The starting design is a 113-residue nanobody directed at a Card1-like endonuclease domain-containing protein from Pseudomonadota. It sits across the target's strands and neighbouring loops and reaches a helix. Every structure and binding outcome here is a computational estimate, and none has been measured.

Target sequence: MIFNNNDSLQYIKGAWFEEYFFLLAKEIPGIQDIALNIKIDSMQENTEEKNEIDVAILYRNVLYVLECKTVNYNKQRDKARDALYKLETLKKLGGLRTQMAFISYHSLPQSVIDRATGAKIKIFEEKDLHNLKAHLEHWMQQ

Starting binder sequence: QVQLQESGGGLVQPGGSLRLSCAASGTLSSINLMGWYRQAPGKERELVASIFKRGGTFYAESVEGRFTISRDNVKNTLYLQMNSLKPEDTAMYYCRDVFGSSWGQGTQVTVSS

The two are predicted to dock like this:
Amino acid sequence: MIFNNNDSLQYIKGAWFEEYFFLLAKEIPGIQDIALNIKIDSMQENTEEKNEIDVAILYRNVLYVLECKTVNYNKQRDKARDALYKLETLKKLGGLRTQMAFISYHSLPQSVIDRATGAKIKIFEEKDLHNLKAHLEHWMQQ
Amino acid sequence: QVQLQESGGGLVQPGGSLRLSCAASGTLSSINLMGWYRQAPGKERELVASIFKRGGTFYAESVEGRFTISRDNVKNTLYLQMNSLKPEDTAMYYCRDVFGSSWGQGTQVTVSS
């Protein structure tokens, strides 16, 4: 499936991401399995973070966990801490062969990028979304 | 929320085999990602093997090629077949929803000559 820039953004934002990632799994050789909307137990109190993981992909015996965020963290910096804490916790639960990605509909403040990078969490920002399939494929092949 | 009960542990010599079982009180097929963890004395729990709802599997590097995770939806049971066991596989083994919050009592595996 090929998306132009606008179609890719609308597809992800409009809660069509299940179909997008399912089709992506069919198109990338080496994806062994995919799970969507994985329910998890509460990890944080007083947070707007959902008790769900958006996507888990099994690729070449590595677990990839992807979280798609629509919050503009340039306007809500305090929310970024909760989002990153969730990913850091999930990385511990998934173990040594688990890779995490933060996929943001918006550009991210540098402080968020720095913390994610320090925790070895891959970042895909607004500018990456029009070509997200290729970016994900490249990342997983590293 | 599915409740899980581990069994099948024991004492075995190096090079031996064991099969662990995980009986579920609810439907296993409703859980997107099931796994086996282990905790050796003085170490943190680690994910050893997991299986996706659709059947894909992955393994920790230390057990790849020796352990096999499987699921029997008719018996509602998750299994871990452990072959070519080594002393470093000695641990308490737990089955669970990978991203769940609760732990069972576990089943002890001891590999010793």

Numbering runs sequentially along each chain, with no antibody scheme. In CDR2, the binder's Phe52 rests on a largely nonpolar patch of strands. In CDR3, its Phe99 lies among target Ile40, Ile53, Leu90 and Leu93, while framework residues Tyr37 and Leu47 meet the helix. Each step below modifies the current lead, the best design up to that point.

How would changing asparagine 32 to histidine and arginine 54 to serine affect the binder's engagement? The old residues touch target Ile38 and Phe22, respectively.

Predicted engagement weakens, and both replacements are dropped. No reliable pose emerges, so the contacts cannot show which is responsible.

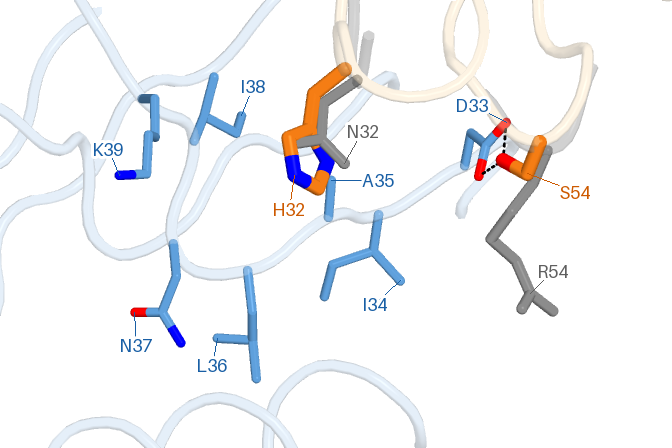
Asparagine 32 to histidine and arginine 54 to serine, with old side chains gray, new ones orange and target residues, including Asp33 and Ile38, blue. Dashes in these pictures mark polar contacts in a single prediction; the discussion ignores those that don't recur across predictions.

After changing phenylalanine 52 to lysine and serine 101 to asparagine, how well does the binder bind? Its Phe52 covers target Asp33, Ile34, Ala35, Ala56, Leu58 and Leu63, and its Ser101 hydrogen-bonds to target Asp41.

It is expected to bind less well, so the starting design stays. The pose is uncertain. Burying a charge in a nonpolar patch is plausibly costly, though either replacement could contribute.

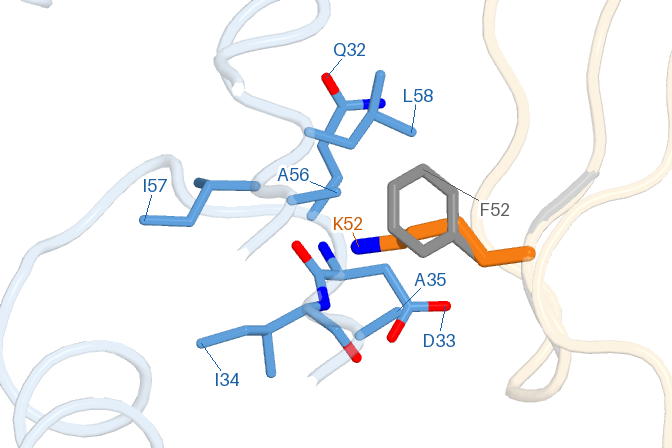
Phenylalanine 52 to lysine, laid onto the earlier pose beside target Ile34, Ala56 and Leu58.

Does glycine 56 to methionine give a stronger binder, a weaker one or no change? The glycine's backbone hydrogen-bonds to target Asp33.

The prediction is a weaker binder with no dependable pose, and glycine stays. A long side chain may crowd this spot or disfavor a backbone shape that glycine allows.

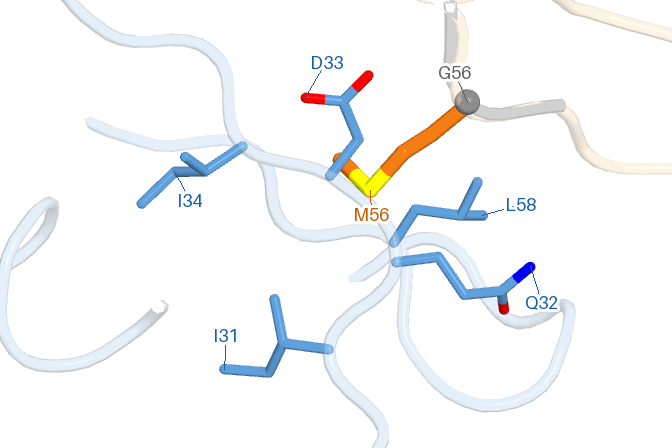
Glycine 56 to methionine, laid onto the earlier pose near target Gln32 and Asp33.

What would arginine 54 to asparagine do to engagement? The arginine leans against target Phe22.

It weakens modelled engagement and is discarded. The new contacts are unresolved, but asparagine lacks arginine's reach and charge, and either could matter.

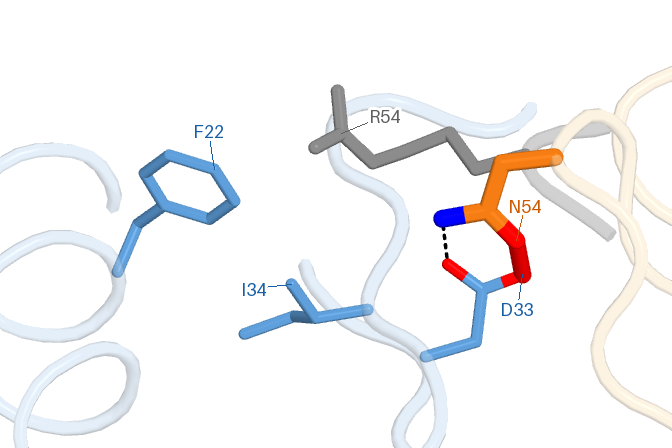
Arginine 54 to asparagine, with target Phe22, Asp33 and Ile34.

How well does the design bind after phenylalanine 52 to leucine? The ring lies on the strand patch around target Ala35, Ala56 and Leu58.

Probably less well, by the prediction, so phenylalanine remains. The variant cannot be placed reliably. Since leucine is also nonpolar, the patch seems to need the ring's breadth or flatness as well.

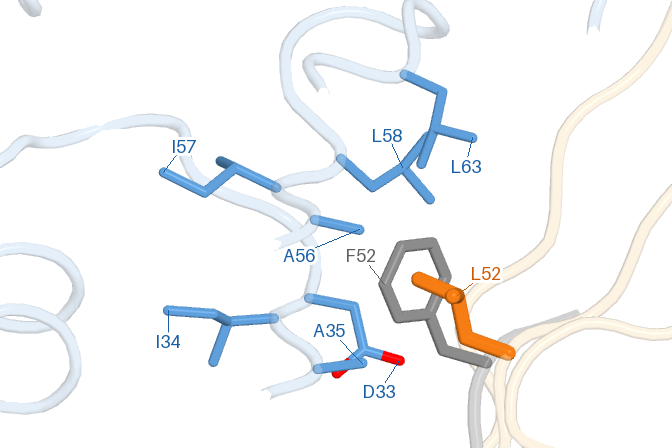
Phenylalanine 52 to leucine, with target Ala35, Ala56, Leu58 and Leu63.

Is the binder stronger, weaker or unchanged with asparagine 32 to aspartate? This CDR1 residue touches Ile38 in a target loop.

It is predicted to be stronger and becomes the current lead. The aspartate still touches Ile38, while binder Glu64 loses its hydrogen bond to target Asn61, so the contacts do not explain the gain. One possibility is that a negative charge suits the neighbourhood of target Lys39.

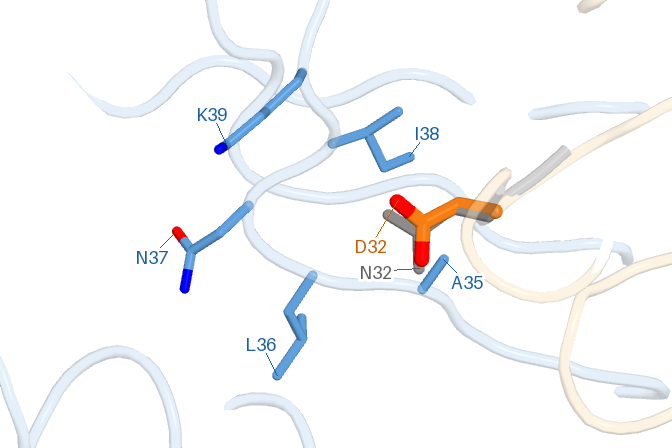
Asparagine 32 to aspartate, with target Asn37, Ile38 and Lys39.

How would arginine 54 to phenylalanine alter engagement? In the current lead, the arginine forms a salt bridge with target Asp33.

Computed engagement falls sharply, and arginine is retained. There is no trustworthy pose, but an uncharged ring cannot make that salt bridge, a likely part of the cost.

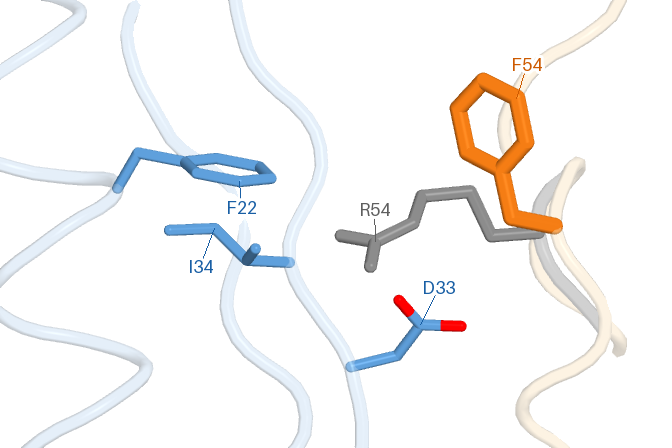
Arginine 54 to phenylalanine, laid onto the earlier pose near target Phe22 and Asp33.

After phenylalanine 58 to histidine, how well does the nanobody bind? The old ring rests against target Leu58, Asn61 and Arg97.

It is expected to bind better, and His58 joins Asp32 in the current lead. The histidine touches target Leu58, Asn61 and Val62 and hydrogen-bonds to the backbone of Asn61 and Arg97. Binder Glu64 regains its bond to target Asn61 and adds a salt bridge with Arg97. A polar ring probably suits this border between strand and loop because it can both pack and hydrogen-bond.

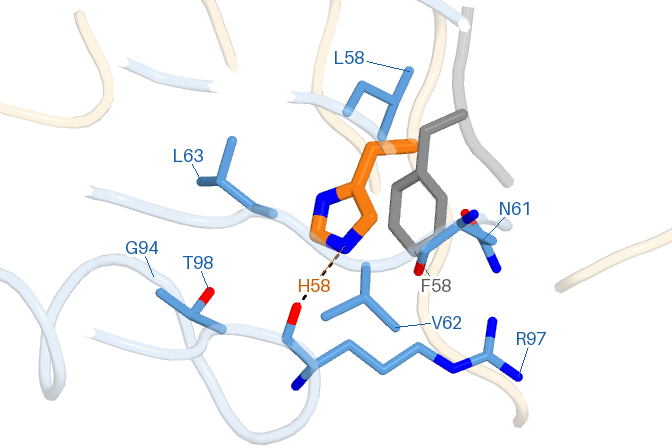
Phenylalanine 58 to histidine, with target Leu58, Asn61, Val62 and Arg97.

Do arginine 54 to phenylalanine and tyrosine 59 to threonine together make the binder stronger, weaker or no different? Here the arginine touches target Phe22, and the tyrosine's backbone hydrogen-bonds to target Asn61 and Arg97.

The binder is predicted to be far weaker, and neither replacement is kept. Its placement is unresolved. The phenylalanine was already damaging alone and may suffice to explain this, leaving threonine's effect unknown.

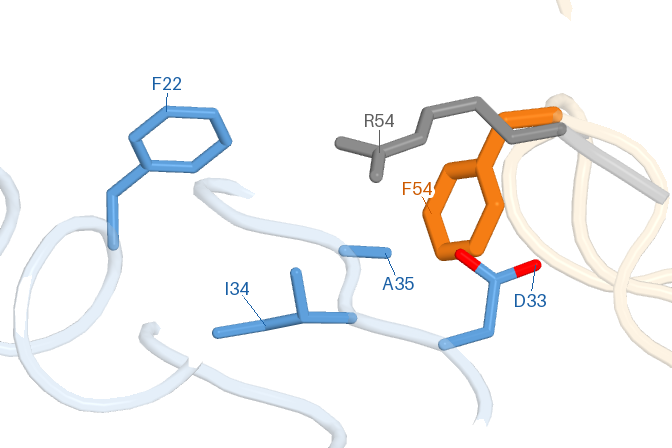
Arginine 54 to phenylalanine, laid onto the earlier pose beside target Phe22, Asp33 and Ala35.

How would engagement respond to aspartate 32 to tyrosine and histidine 58 to phenylalanine? The aspartate touches target Ile38, and the histidine bonds to the backbone of target Asn61 and Arg97.

Modelled engagement weakens greatly, so the current lead stands. No clear pose is available. The pair removes a charge and a hydrogen-bonding ring that each came with an earlier gain, so both replacements may contribute.

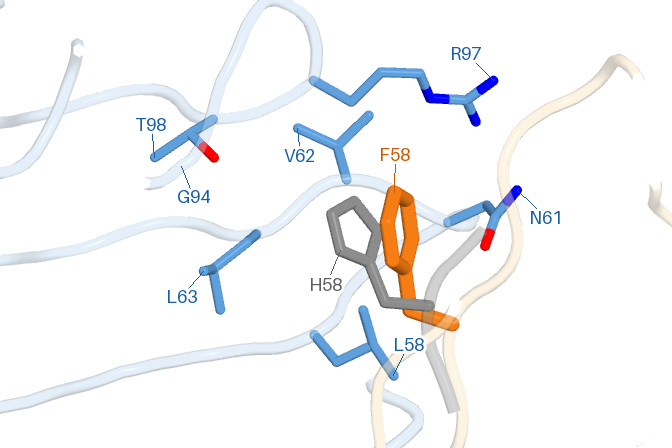
Histidine 58 to phenylalanine, with target Asn61, Val62 and Arg97.

How well does the design bind after phenylalanine 99 to isoleucine? The ring currently sits against target Ile40, Ile53 and Leu90.

Predicted binding is about the same, and phenylalanine stays. The isoleucine touches target Asp54 instead, and binder Asp32 moves from target Ile38 to Ala35 and Leu36. The binder's Tyr37 and His58 lose hydrogen bonds to target Leu93 and Asn61, respectively, while its Leu47 gains a backbone bond to Leu93. These gains and losses may roughly cancel.

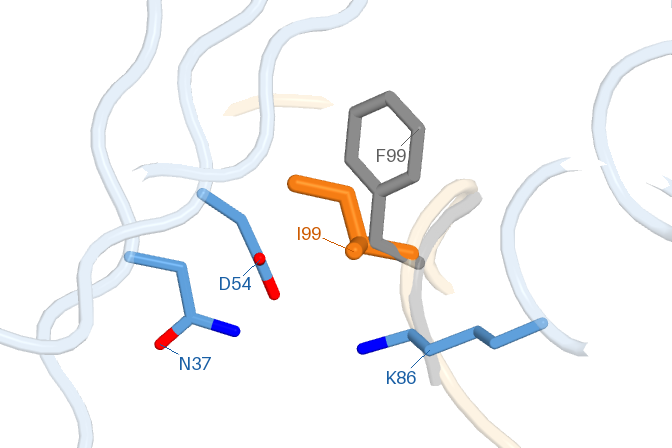
Phenylalanine 99 to isoleucine, with the old binder laid onto the new pose near target Asn37, Asp54 and Lys86.

Does phenylalanine 52 to tyrosine strengthen the binder, weaken it or change nothing? The ring occupies the patch that includes target Ile34, Ala56 and Leu63.

The computed result is a much weaker binder, which is set aside. No firm pose shows why, but tyrosine adds only a hydroxyl, suggesting that the patch lacks room or a hydrogen-bond partner for it.

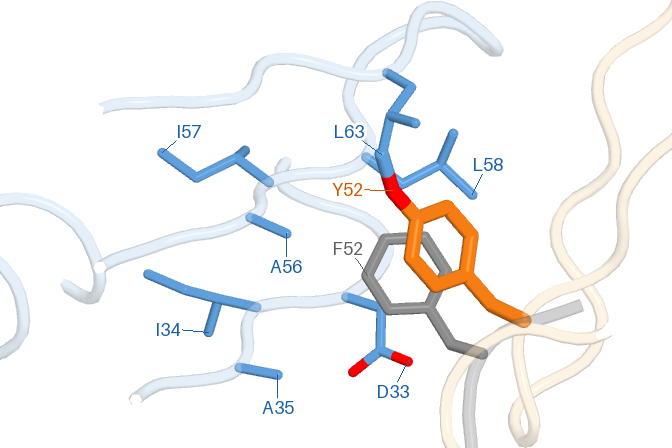
Phenylalanine 52 to tyrosine, with target Ile34, Ala56, Leu58 and Leu63.

What would arginine 96 to proline and aspartate 97 to glutamine do to engagement? These CDR3 residues only graze target Leu93 and Lys39, respectively.

Predicted engagement strengthens greatly, and both enter the current lead. Binder Gln97 hydrogen-bonds to the backbone of target Lys39 and rests on Ile40, while the proline makes no lasting contact. Binder Phe99 trades target Ile40 for Val65 and Gly94, binder His58 reaches target Leu63, and binder Ser101 stops packing against target Asp41. Proline may shape the loop while glutamine anchors it, but their contributions cannot be separated.

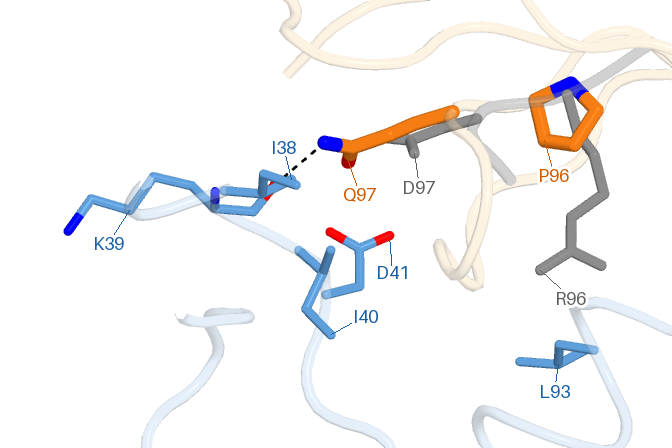
Arginine 96 to proline and aspartate 97 to glutamine, with target Lys39, Ile40 and Leu93.

With CDR3 altered, how well does the nanobody bind after arginine 54 to phenylalanine? The arginine now only brushes target Phe22, Asp33 and Ile34.

It is expected to bind far less well, and arginine stays. The ring makes only glancing contact with target Asp33. Such light contacts do not explain so large a loss, though longer-range attraction between arginine and that aspartate might contribute.

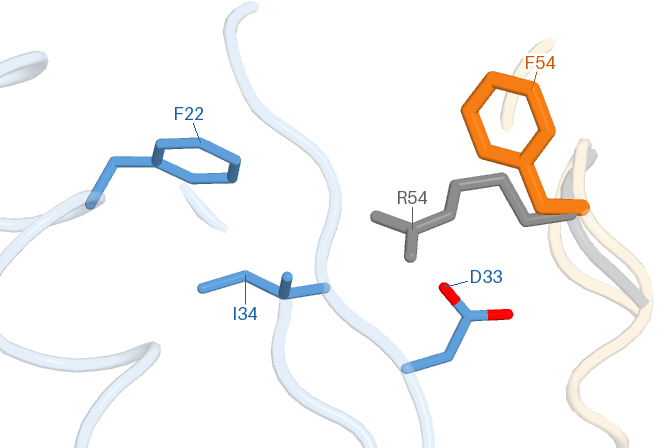
Arginine 54 to phenylalanine, with target Phe22, Asp33 and Ile34.

Is the binder stronger, weaker or unchanged after arginine 54 to histidine and tyrosine 59 to serine? The arginine skims target Phe22, Asp33 and Ile34, and the tyrosine's backbone bonds to target Asn61 and Arg97.

It is modelled as weaker, and both replacements are dropped. The serine keeps the backbone bonds, the new histidine grazes target Asp33 and Ile34, and binder His58 shifts its packing from target Asn61 to Arg97. Histidine is shorter than arginine and mostly uncharged, which fits the other losses at this position, though the serine may share the cost.

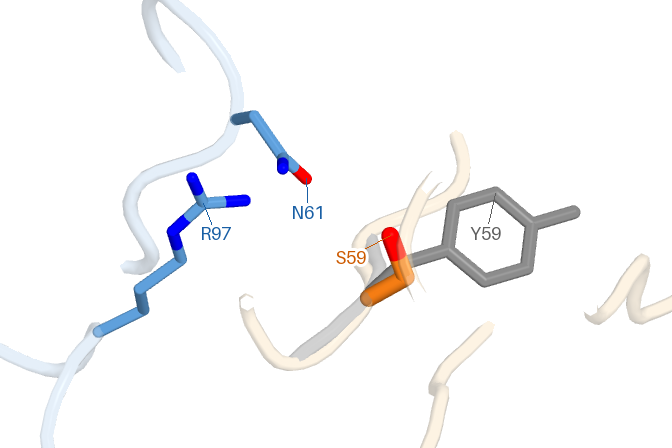
Tyrosine 59 to serine, with target Asn61 and Arg97.

The best design overall carries asparagine 32 to aspartate, phenylalanine 58 to histidine, arginine 96 to proline and aspartate 97 to glutamine. It is predicted to bind far better than the start, with a confidently modelled interface.

Final binder sequence: QVQLQESGGGLVQPGGSLRLSCAASGTLSSIDLMGWYRQAPGKERELVASIFKRGGTHYAESVEGRFTISRDNVKNTLYLQMNSLKPEDTAMYYCPQVFGSSWGQGTQVTVSS

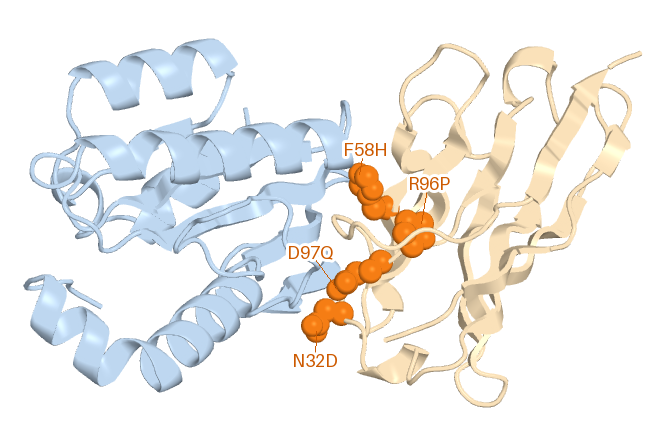
The final complex, with the target pale blue, the binder pale orange and side chains that differ from the start as orange spheres.

For this target, the predictions favor a nonpolar core bordered by hydrogen bonds to the target's backbone. Binder position 52 prefers phenylalanine on the strand patch, where leucine and especially tyrosine fare worse. Position 58 prefers histidine beside target Asn61 and Arg97, and position 32 prefers aspartate near target Ile38. In CDR3, the favored pair is Pro96 with Gln97, while Phe99 covers nonpolar residues of the target's strands and helix, though isoleucine did about as well in an earlier lead. The predictions argue against adding bulk at binder Gly56 and against giving up the long, positive Arg54, above all for phenylalanine, even when its visible contacts are slight.